Q: The target is a DUF4192 family protein from Bailinhaonella thermotolerans: MTVAELYANWLAPLDGSAREDMLRAMRRVDVALGERVARADPSDPAGFRASLVAEGVRRVREAVALHGEGGRLADDDVAWLAILCQLLGDVRDVAWALAVEMPEPSAALWLDVLRRAGGDGVRVPACLFAVAAALRGERAQALLALEHALRAHPGDEEAVRLDRLLREDVPPGELRRLLSEARARG

The starting design is a 91-residue minibinder: MRRFRPDEDREDAKWYVLIFLVKRFVENHGPKHFSFSDLRKRLSPETLRREVEEGAKEYLRDRDIDDDELEEIVDVVYEMIIEILRRRRRR

Modelled complex:
Amino acid sequence: MTVAELYANWLAPLDGSAREDMLRAMRRVDVALGERVARADPSDPAGFRASLVAEGVRRVREAVALHGEGGRLADDDVAWLAILCQLLGDVRDVAWALAVEMPEPSAALWLDVLRRAGGDGVRVPACLFAVAAALRGERAQALLALEHALRAHPGDEEAVRLDRLLREDVPPGELRRLLSEARARG
Amino acid sequence: MRRFRPDEDREDAKWYVLIFLVKRFVENHGPKHFSFSDLRKRLSPETLRREVEEGAKEYLRDRDIDDDELEEIVDVVYEMIIEILRRRRRR
Repeated sequence: MTVAELYANWLAPLDGSAREDMLRAMRRVDVALGERVARADPSDPAGFRASLVAEGVRRVREAVALHGEGGRLADDDVAWLAILCQLLGDVRDVAWALAVEMPEPSAALWLDVLRRAGGDGVRVPACLFAVAAALRGERAQALLALEHALRAHPGDEEAVRLDRLLREDVPPGELRRLLSEARARG
Repeated sequence: MRRFRPDEDREDAKWYVLIFLVKRFVENHGPKHFSFSDLRKRLSPETLRREVEEGAKEYLRDRDIDDDELEEIVDVVYEMIIEILRRRRRR
């Protein structure tokens, strides 16, 4: 299978009605998050952020578990996961750790999110997919996902660092250690 | 006087400012029209910078930091907010 065939096969966008349904879900989640932010206590932004982090961490853990059981997220759950990972570095850190610890369900999850919540949101799911795919021995897919992210966000420091790391010729066991260290340093 | 904690205080200042920006948008346009993309489109860069500066300085007013440190934090918080509000479509 060529690199071009891999790119076309798994990066293919959603079809028309599924895409429109996903766009509507993303709008519903934007509205719901806006209402929550608008009602937040401005005297306690740390408490508000912590509540969003707790929810995002729960959603990431549940999503990885669901994909380990062969399931798939509802549209609104994909939208919540995508926006919370975009807004909250602490949630991304948990997602990264899970991609290292459970690469098979994580790769399935982040490919699904990448395809359904694409466009402006590709950077985060593409990087998380790349970590998981690399640890599954699918380094070519990992590099394609990073190329996709860098095309959308040229110069993104995390994607550049990860791309550089994955181009090194390291054994699979050493790769796990390096990916764990790369997140801790970042 | 509260002790300054760089990473936590930057995130908290960011969320303080975001809360006020979103509250204003929702008050003016209703919650059903909210998106981060629309918020970005309605604010000029100059207006956004001024609001971030005012909000971050207000949130951090009782921290033990000097003026140079405060301005550096304002720059960082502004860039964090720009990142959240940035939307880019692929072609």

How does it sit?

A: Binder helix 1 supplies most contacts. Its Trp15 lies against target Phe48, Arg49, Leu52, Leu87 and Leu88, its Ile19 and Val22 meet target Val37, and its Asp12 forms a salt bridge with target Arg49. Elsewhere, binder Phe36 and Ile84 touch target Leu87. All structures and binding effects here are computed, not measured.

Q: What does mutating the binder with L18K/K23F do?

A: It brings a large predicted loss. Binder Lys23 originally hydrogen-bonds to the backbone of target Ala38 and Ala40, which phenylalanine's side chain cannot do, and L18K puts a charge near target Val37. Either could matter, but the candidate has no reliable pose.

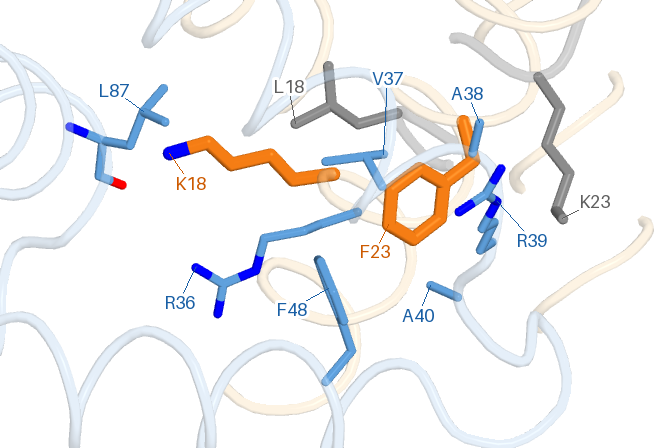
L18K/K23F overlaid on the earlier pose near target Val37, Ala38 and Ala40, with old side chains gray, new ones orange and target residues blue. These views use one predicted model apiece and draw its polar contacts as dashes; the discussion ignores those that don't recur across predictions.

Q: And E83R/R90L?

A: This pair is predicted to bind more tightly and becomes the current lead. Binder position 83 gives up its salt bridge to target Arg123, while binder Leu90 meets target Gly118, where arginine had no lasting contact. The added packing may outweigh the lost bridge.

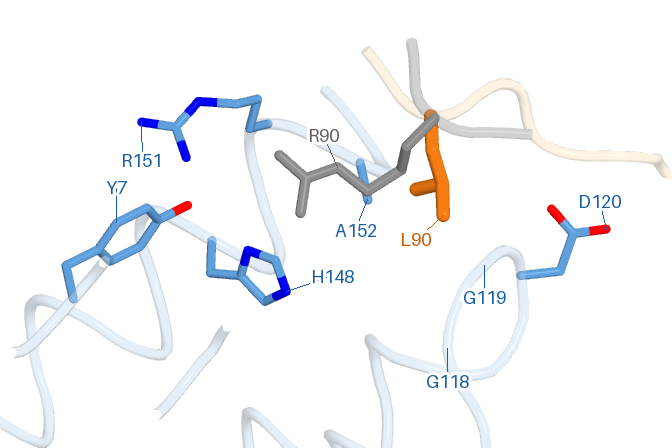
R90L near target Gly118, Gly119 and Asp120.

Q: What about E11Q/S35E/R88F?

A: Computed binding goes down. Binder Phe88 rests on target Asp30, giving up arginine's hold on target Asp120, and binder position 35 moves from target Asp30 to Val31. The pose shifts, and binder Gln11 only grazes target Arg49. An added carboxylate near target Asp30 may be unwelcome.

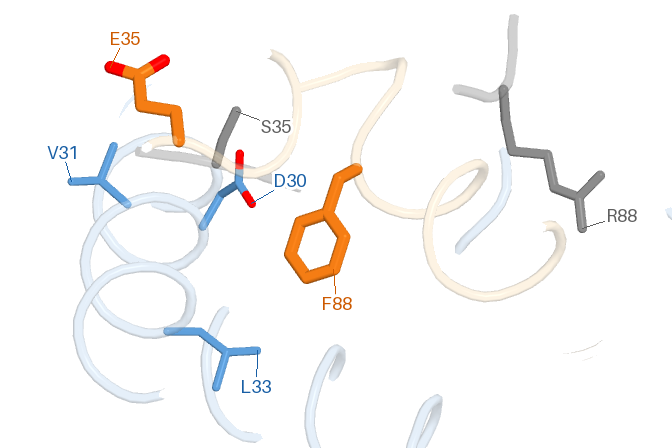
S35E/R88F near target Asp30, Val31 and Leu33.

Q: How does D7Y/D12S/R89M fare?

A: It is disfavored by the calculation. Binder Met89 gains packing against target Met26, Ile83 and Gln86, but binder Ser12 cannot keep aspartate's salt bridge to target Arg49. That loss may be the cost, even though binder Glu11 picks up a bridge there.

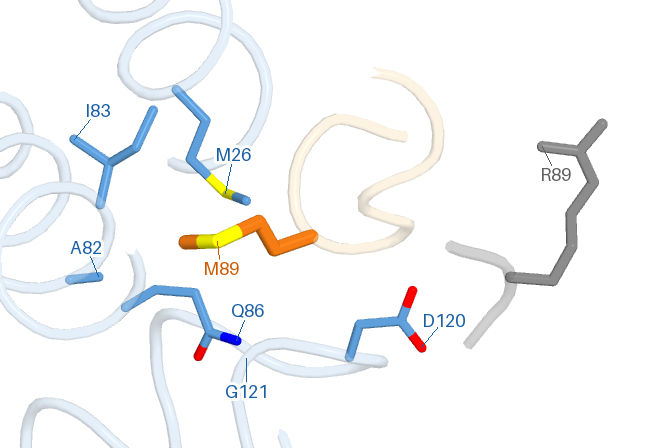
R89M near target Met26, Ile83 and Gln86.

Q: What happens with F20W/V26Y/L90Y?

A: It is predicted to be very harmful. Binder Trp20 loses phenylalanine's contact with target Pro42, binder Tyr26 extends to target Glu35, and binder position 90 trades target Gly118 for Met26. Binder Lys14 also loses its hydrogen bond to target Leu87, so the larger rings may disturb the fit.

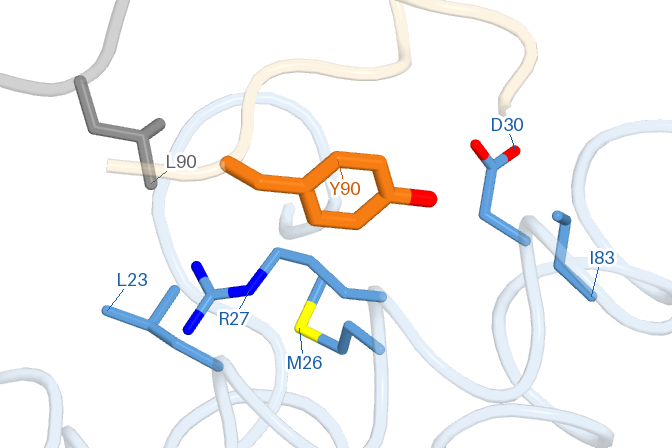
L90Y near target Leu23, Met26 and Arg27.

Q: And Y16W/F34Y/R89V?

A: Computed binding falls sharply, leaving no dependable pose. In the current lead, binder Tyr16 lies on target Pro45 and binder Phe34 on target Gly34. Those spots may not accept a bulkier or more polar ring.

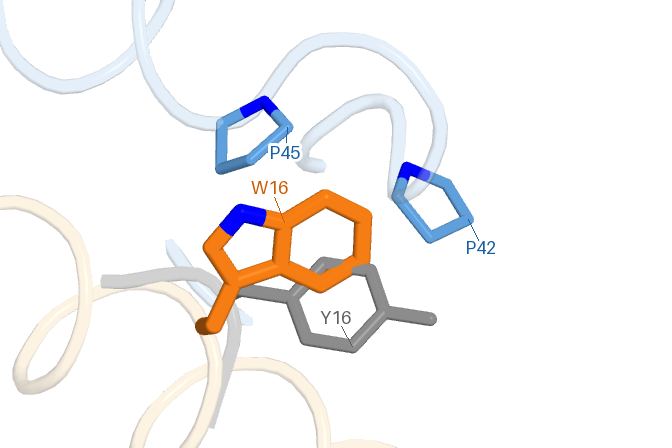
Y16W near target Pro42 and Pro45.

Q: What does W15V/P31N/I84T do?

A: It gives a large predicted loss, and the binder cannot be placed with confidence. Valine is much smaller than binder Trp15, while polar side chains replace binder Pro31 at target Glu35 and binder Ile84 at target Leu87. Together they probably remove too much nonpolar surface.

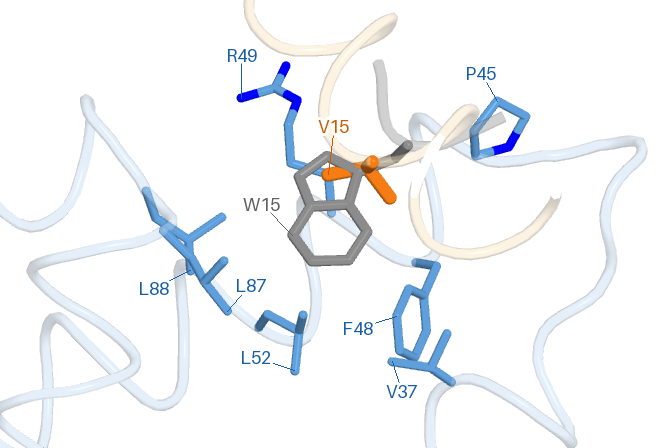
W15V near target Phe48, Arg49, Leu52 and Leu87.

Q: How about V22S/P31I/I84F?

A: This candidate is predicted to bind more weakly. Binder positions 31 and 84 keep their partners, but the pose moves and binder Trp15 leaves target Leu87 and Leu88. Binder Ser22 sets a hydroxyl against nonpolar target Val37 and Ala38, plausibly a poorer match than valine.

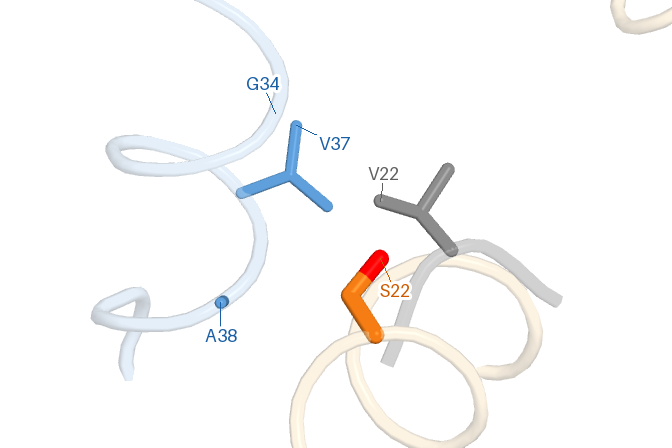
V22S near target Gly34, Val37 and Ala38.

Q: And Y59E/R89P/L90A?

A: The calculation strongly disfavors it and yields no trustworthy pose. A charge replaces binder Tyr59 at target Pro45, and alanine shortens binder Leu90 at target Gly118. Lost packing is a likely cause, and proline may also constrain the binder's tail.

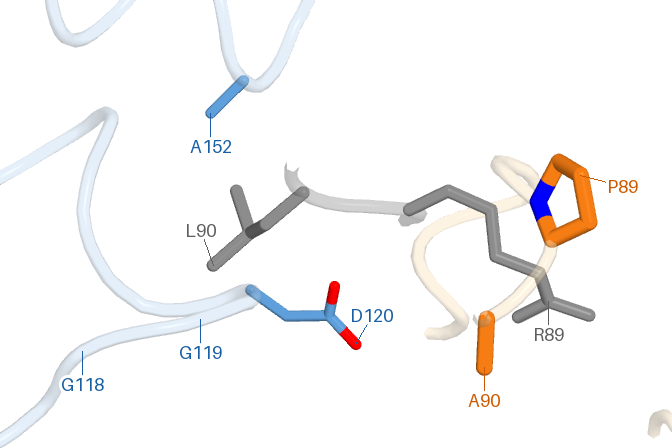
R89P/L90A overlaid on the earlier pose near target Gly118 and Asp120.

Q: What about E11Q/V26I/R88F?

A: It is a predicted gain and becomes the current lead. Binder position 88 leaves target Asp120 to cover target Asp30 and Ile83. In the shifted pose, binder Phe36 gains a backbone hydrogen bond to target Asp30, while binder Gln11 and Ile26 make only glancing contact. The disfavored E11Q/S35E/R88F shares two mutations, so the difference lies in keeping binder Ser35, adding Ile26, or both.

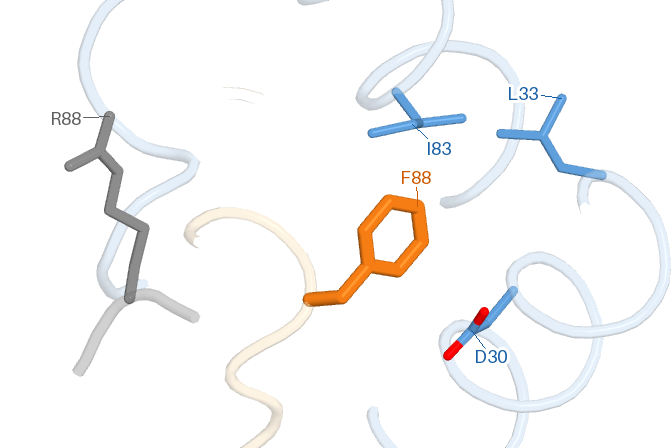
R88F near target Asp30, Leu33 and Ile83.

Q: How does I26L/R87L/R89H compare?

A: It is predicted to be harmless but no better, so the current lead stays. Binder Leu87 finds nonpolar partners in target Met26, Ala82 and Ile83, while binder His89 loses arginine's salt bridge to target Asp120. These changes may roughly cancel.

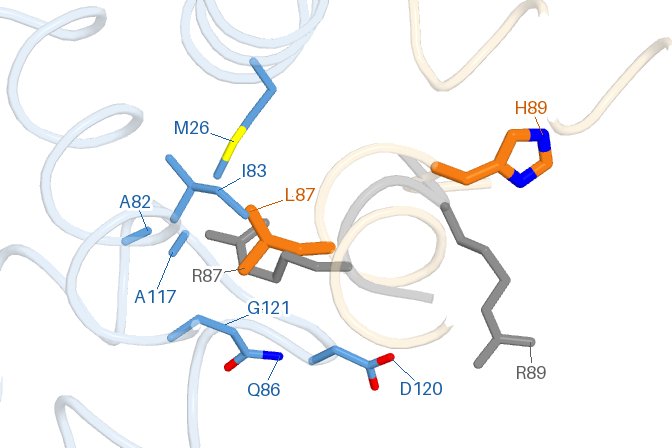
R87L/R89H near target Met26, Ile83 and Asp120.

Q: What does W15I/V74I/I84F do?

A: Computed binding goes up, making this the current lead. Binder Ile15 touches target Pro45, Phe48 and Arg49, giving up tryptophan's reach to target Leu52, Leu87 and Leu88. Binder Phe84 keeps target Leu87 and adds Leu33, binder Lys14 regains its hydrogen bond to target Leu87, and binder Ile74 stays off the interface. Since I84F also appears in a disfavored candidate that keeps binder Trp15, the ring may work best with a smaller residue at 15.

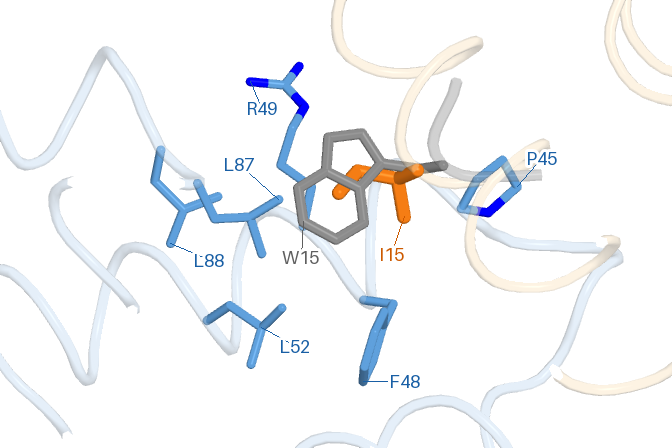
W15I near target Pro45, Phe48 and Arg49.

Q: And Y16V/F88K/R91Y?

A: It is predicted to bind far more weakly. The pose shifts, binder Val16 no longer reaches target Pro42, and binder Lys88 loses phenylalanine's contacts with target Asp30 and Ile83. Binder position 91 remains peripheral, so the missing rings are the likelier cause.

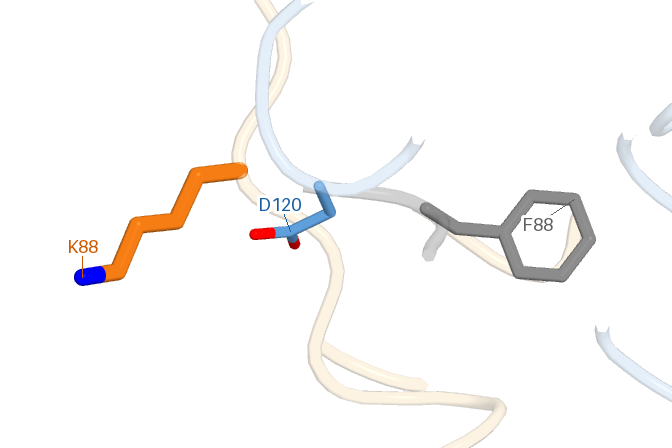
F88K with target Asp120.

Q: What happens with F36Y/M80Y/R89H?

A: The predicted loss is large. Binder Tyr36 loses phenylalanine's contact with target Val37, and the salt bridges to target Asp120 and Arg49 disappear. Binder Tyr80 hydrogen-bonds to target Leu87 as binder Lys14 lets go. Because R89H also occurs in a harmless candidate, suspicion falls more on the tyrosines.

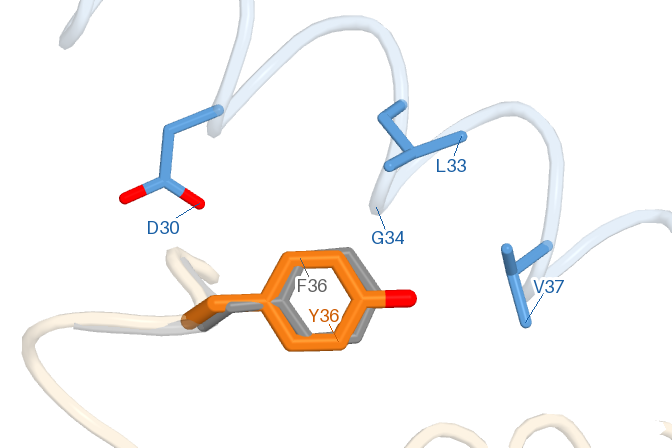
F36Y near target Asp30, Leu33, Gly34 and Val37.

Q: How about E8N/L18N/S35M?

A: It is predicted to be very harmful, with no reliable pose. In the current lead, binder Glu8 and Ser35 only brush the target, whereas binder Leu18 sits against target Val37 and Leu87. Polar asparagine probably suits that patch poorly, consistent with the candidate containing L18K.

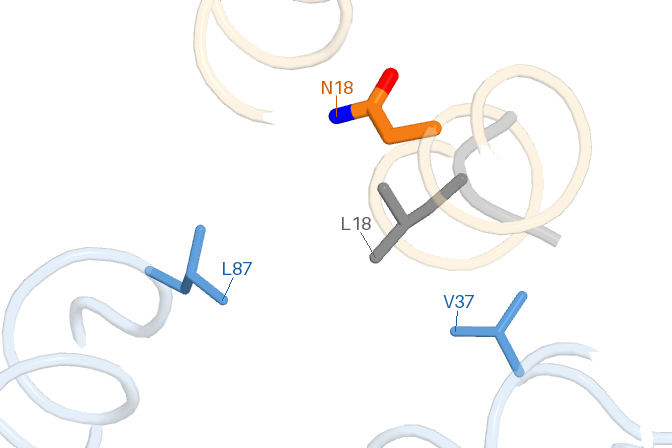
L18N near target Val37 and Leu87.

Q: Which design comes out best overall?

A: The one carrying E11Q/W15I/V26I/V74I/E83R/I84F/R88F/R90L, predicted to bind far more tightly than the start: MRRFRPDEDRQDAKIYVLIFLVKRFIENHGPKHFSFSDLRKRLSPETLRREVEEGAKEYLRDRDIDDDELEEIIDVVYEMIIRFLRRFRLR

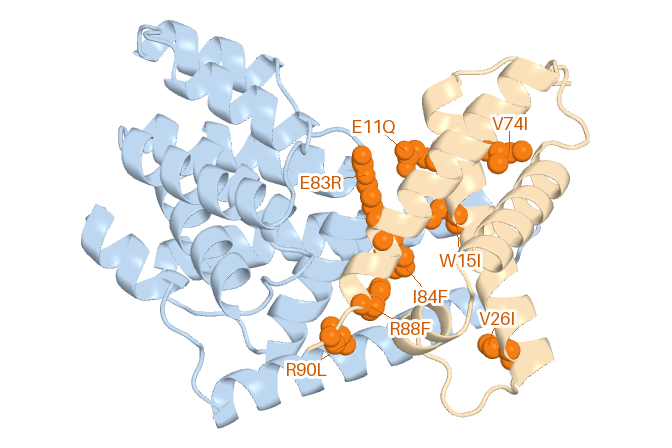
The final complex, with the target pale blue, the binder pale orange and mutated side chains as orange spheres.

Q: What does this target want from a binder?

A: The predictions favor a nonpolar face on binder helix 1, with Ile15, Leu18, Ile19 and Val22 covering the area around target Val37 and Phe48, and binder Tyr16 on target Pro42 and Pro45. They also favor phenylalanines at binder 36, 84 and 88, spanning target Leu33, Ile83 and Leu87, and leucine at binder 90.

Polar anchors complete the modelled interface. Binder Asp12 and Arg89 pair with target Arg49 and Asp120, while binder Lys14, Lys23 and Arg87 hydrogen-bond to the target backbone, though the two binder arginines appear replaceable.

The calculation disfavors candidates with polar residues at binder 18 or 22, replacements for Tyr16, Lys23 or Tyr59, or tyrosine at 34 or 36. Because the mutations come in groups, each single-position preference remains an inference.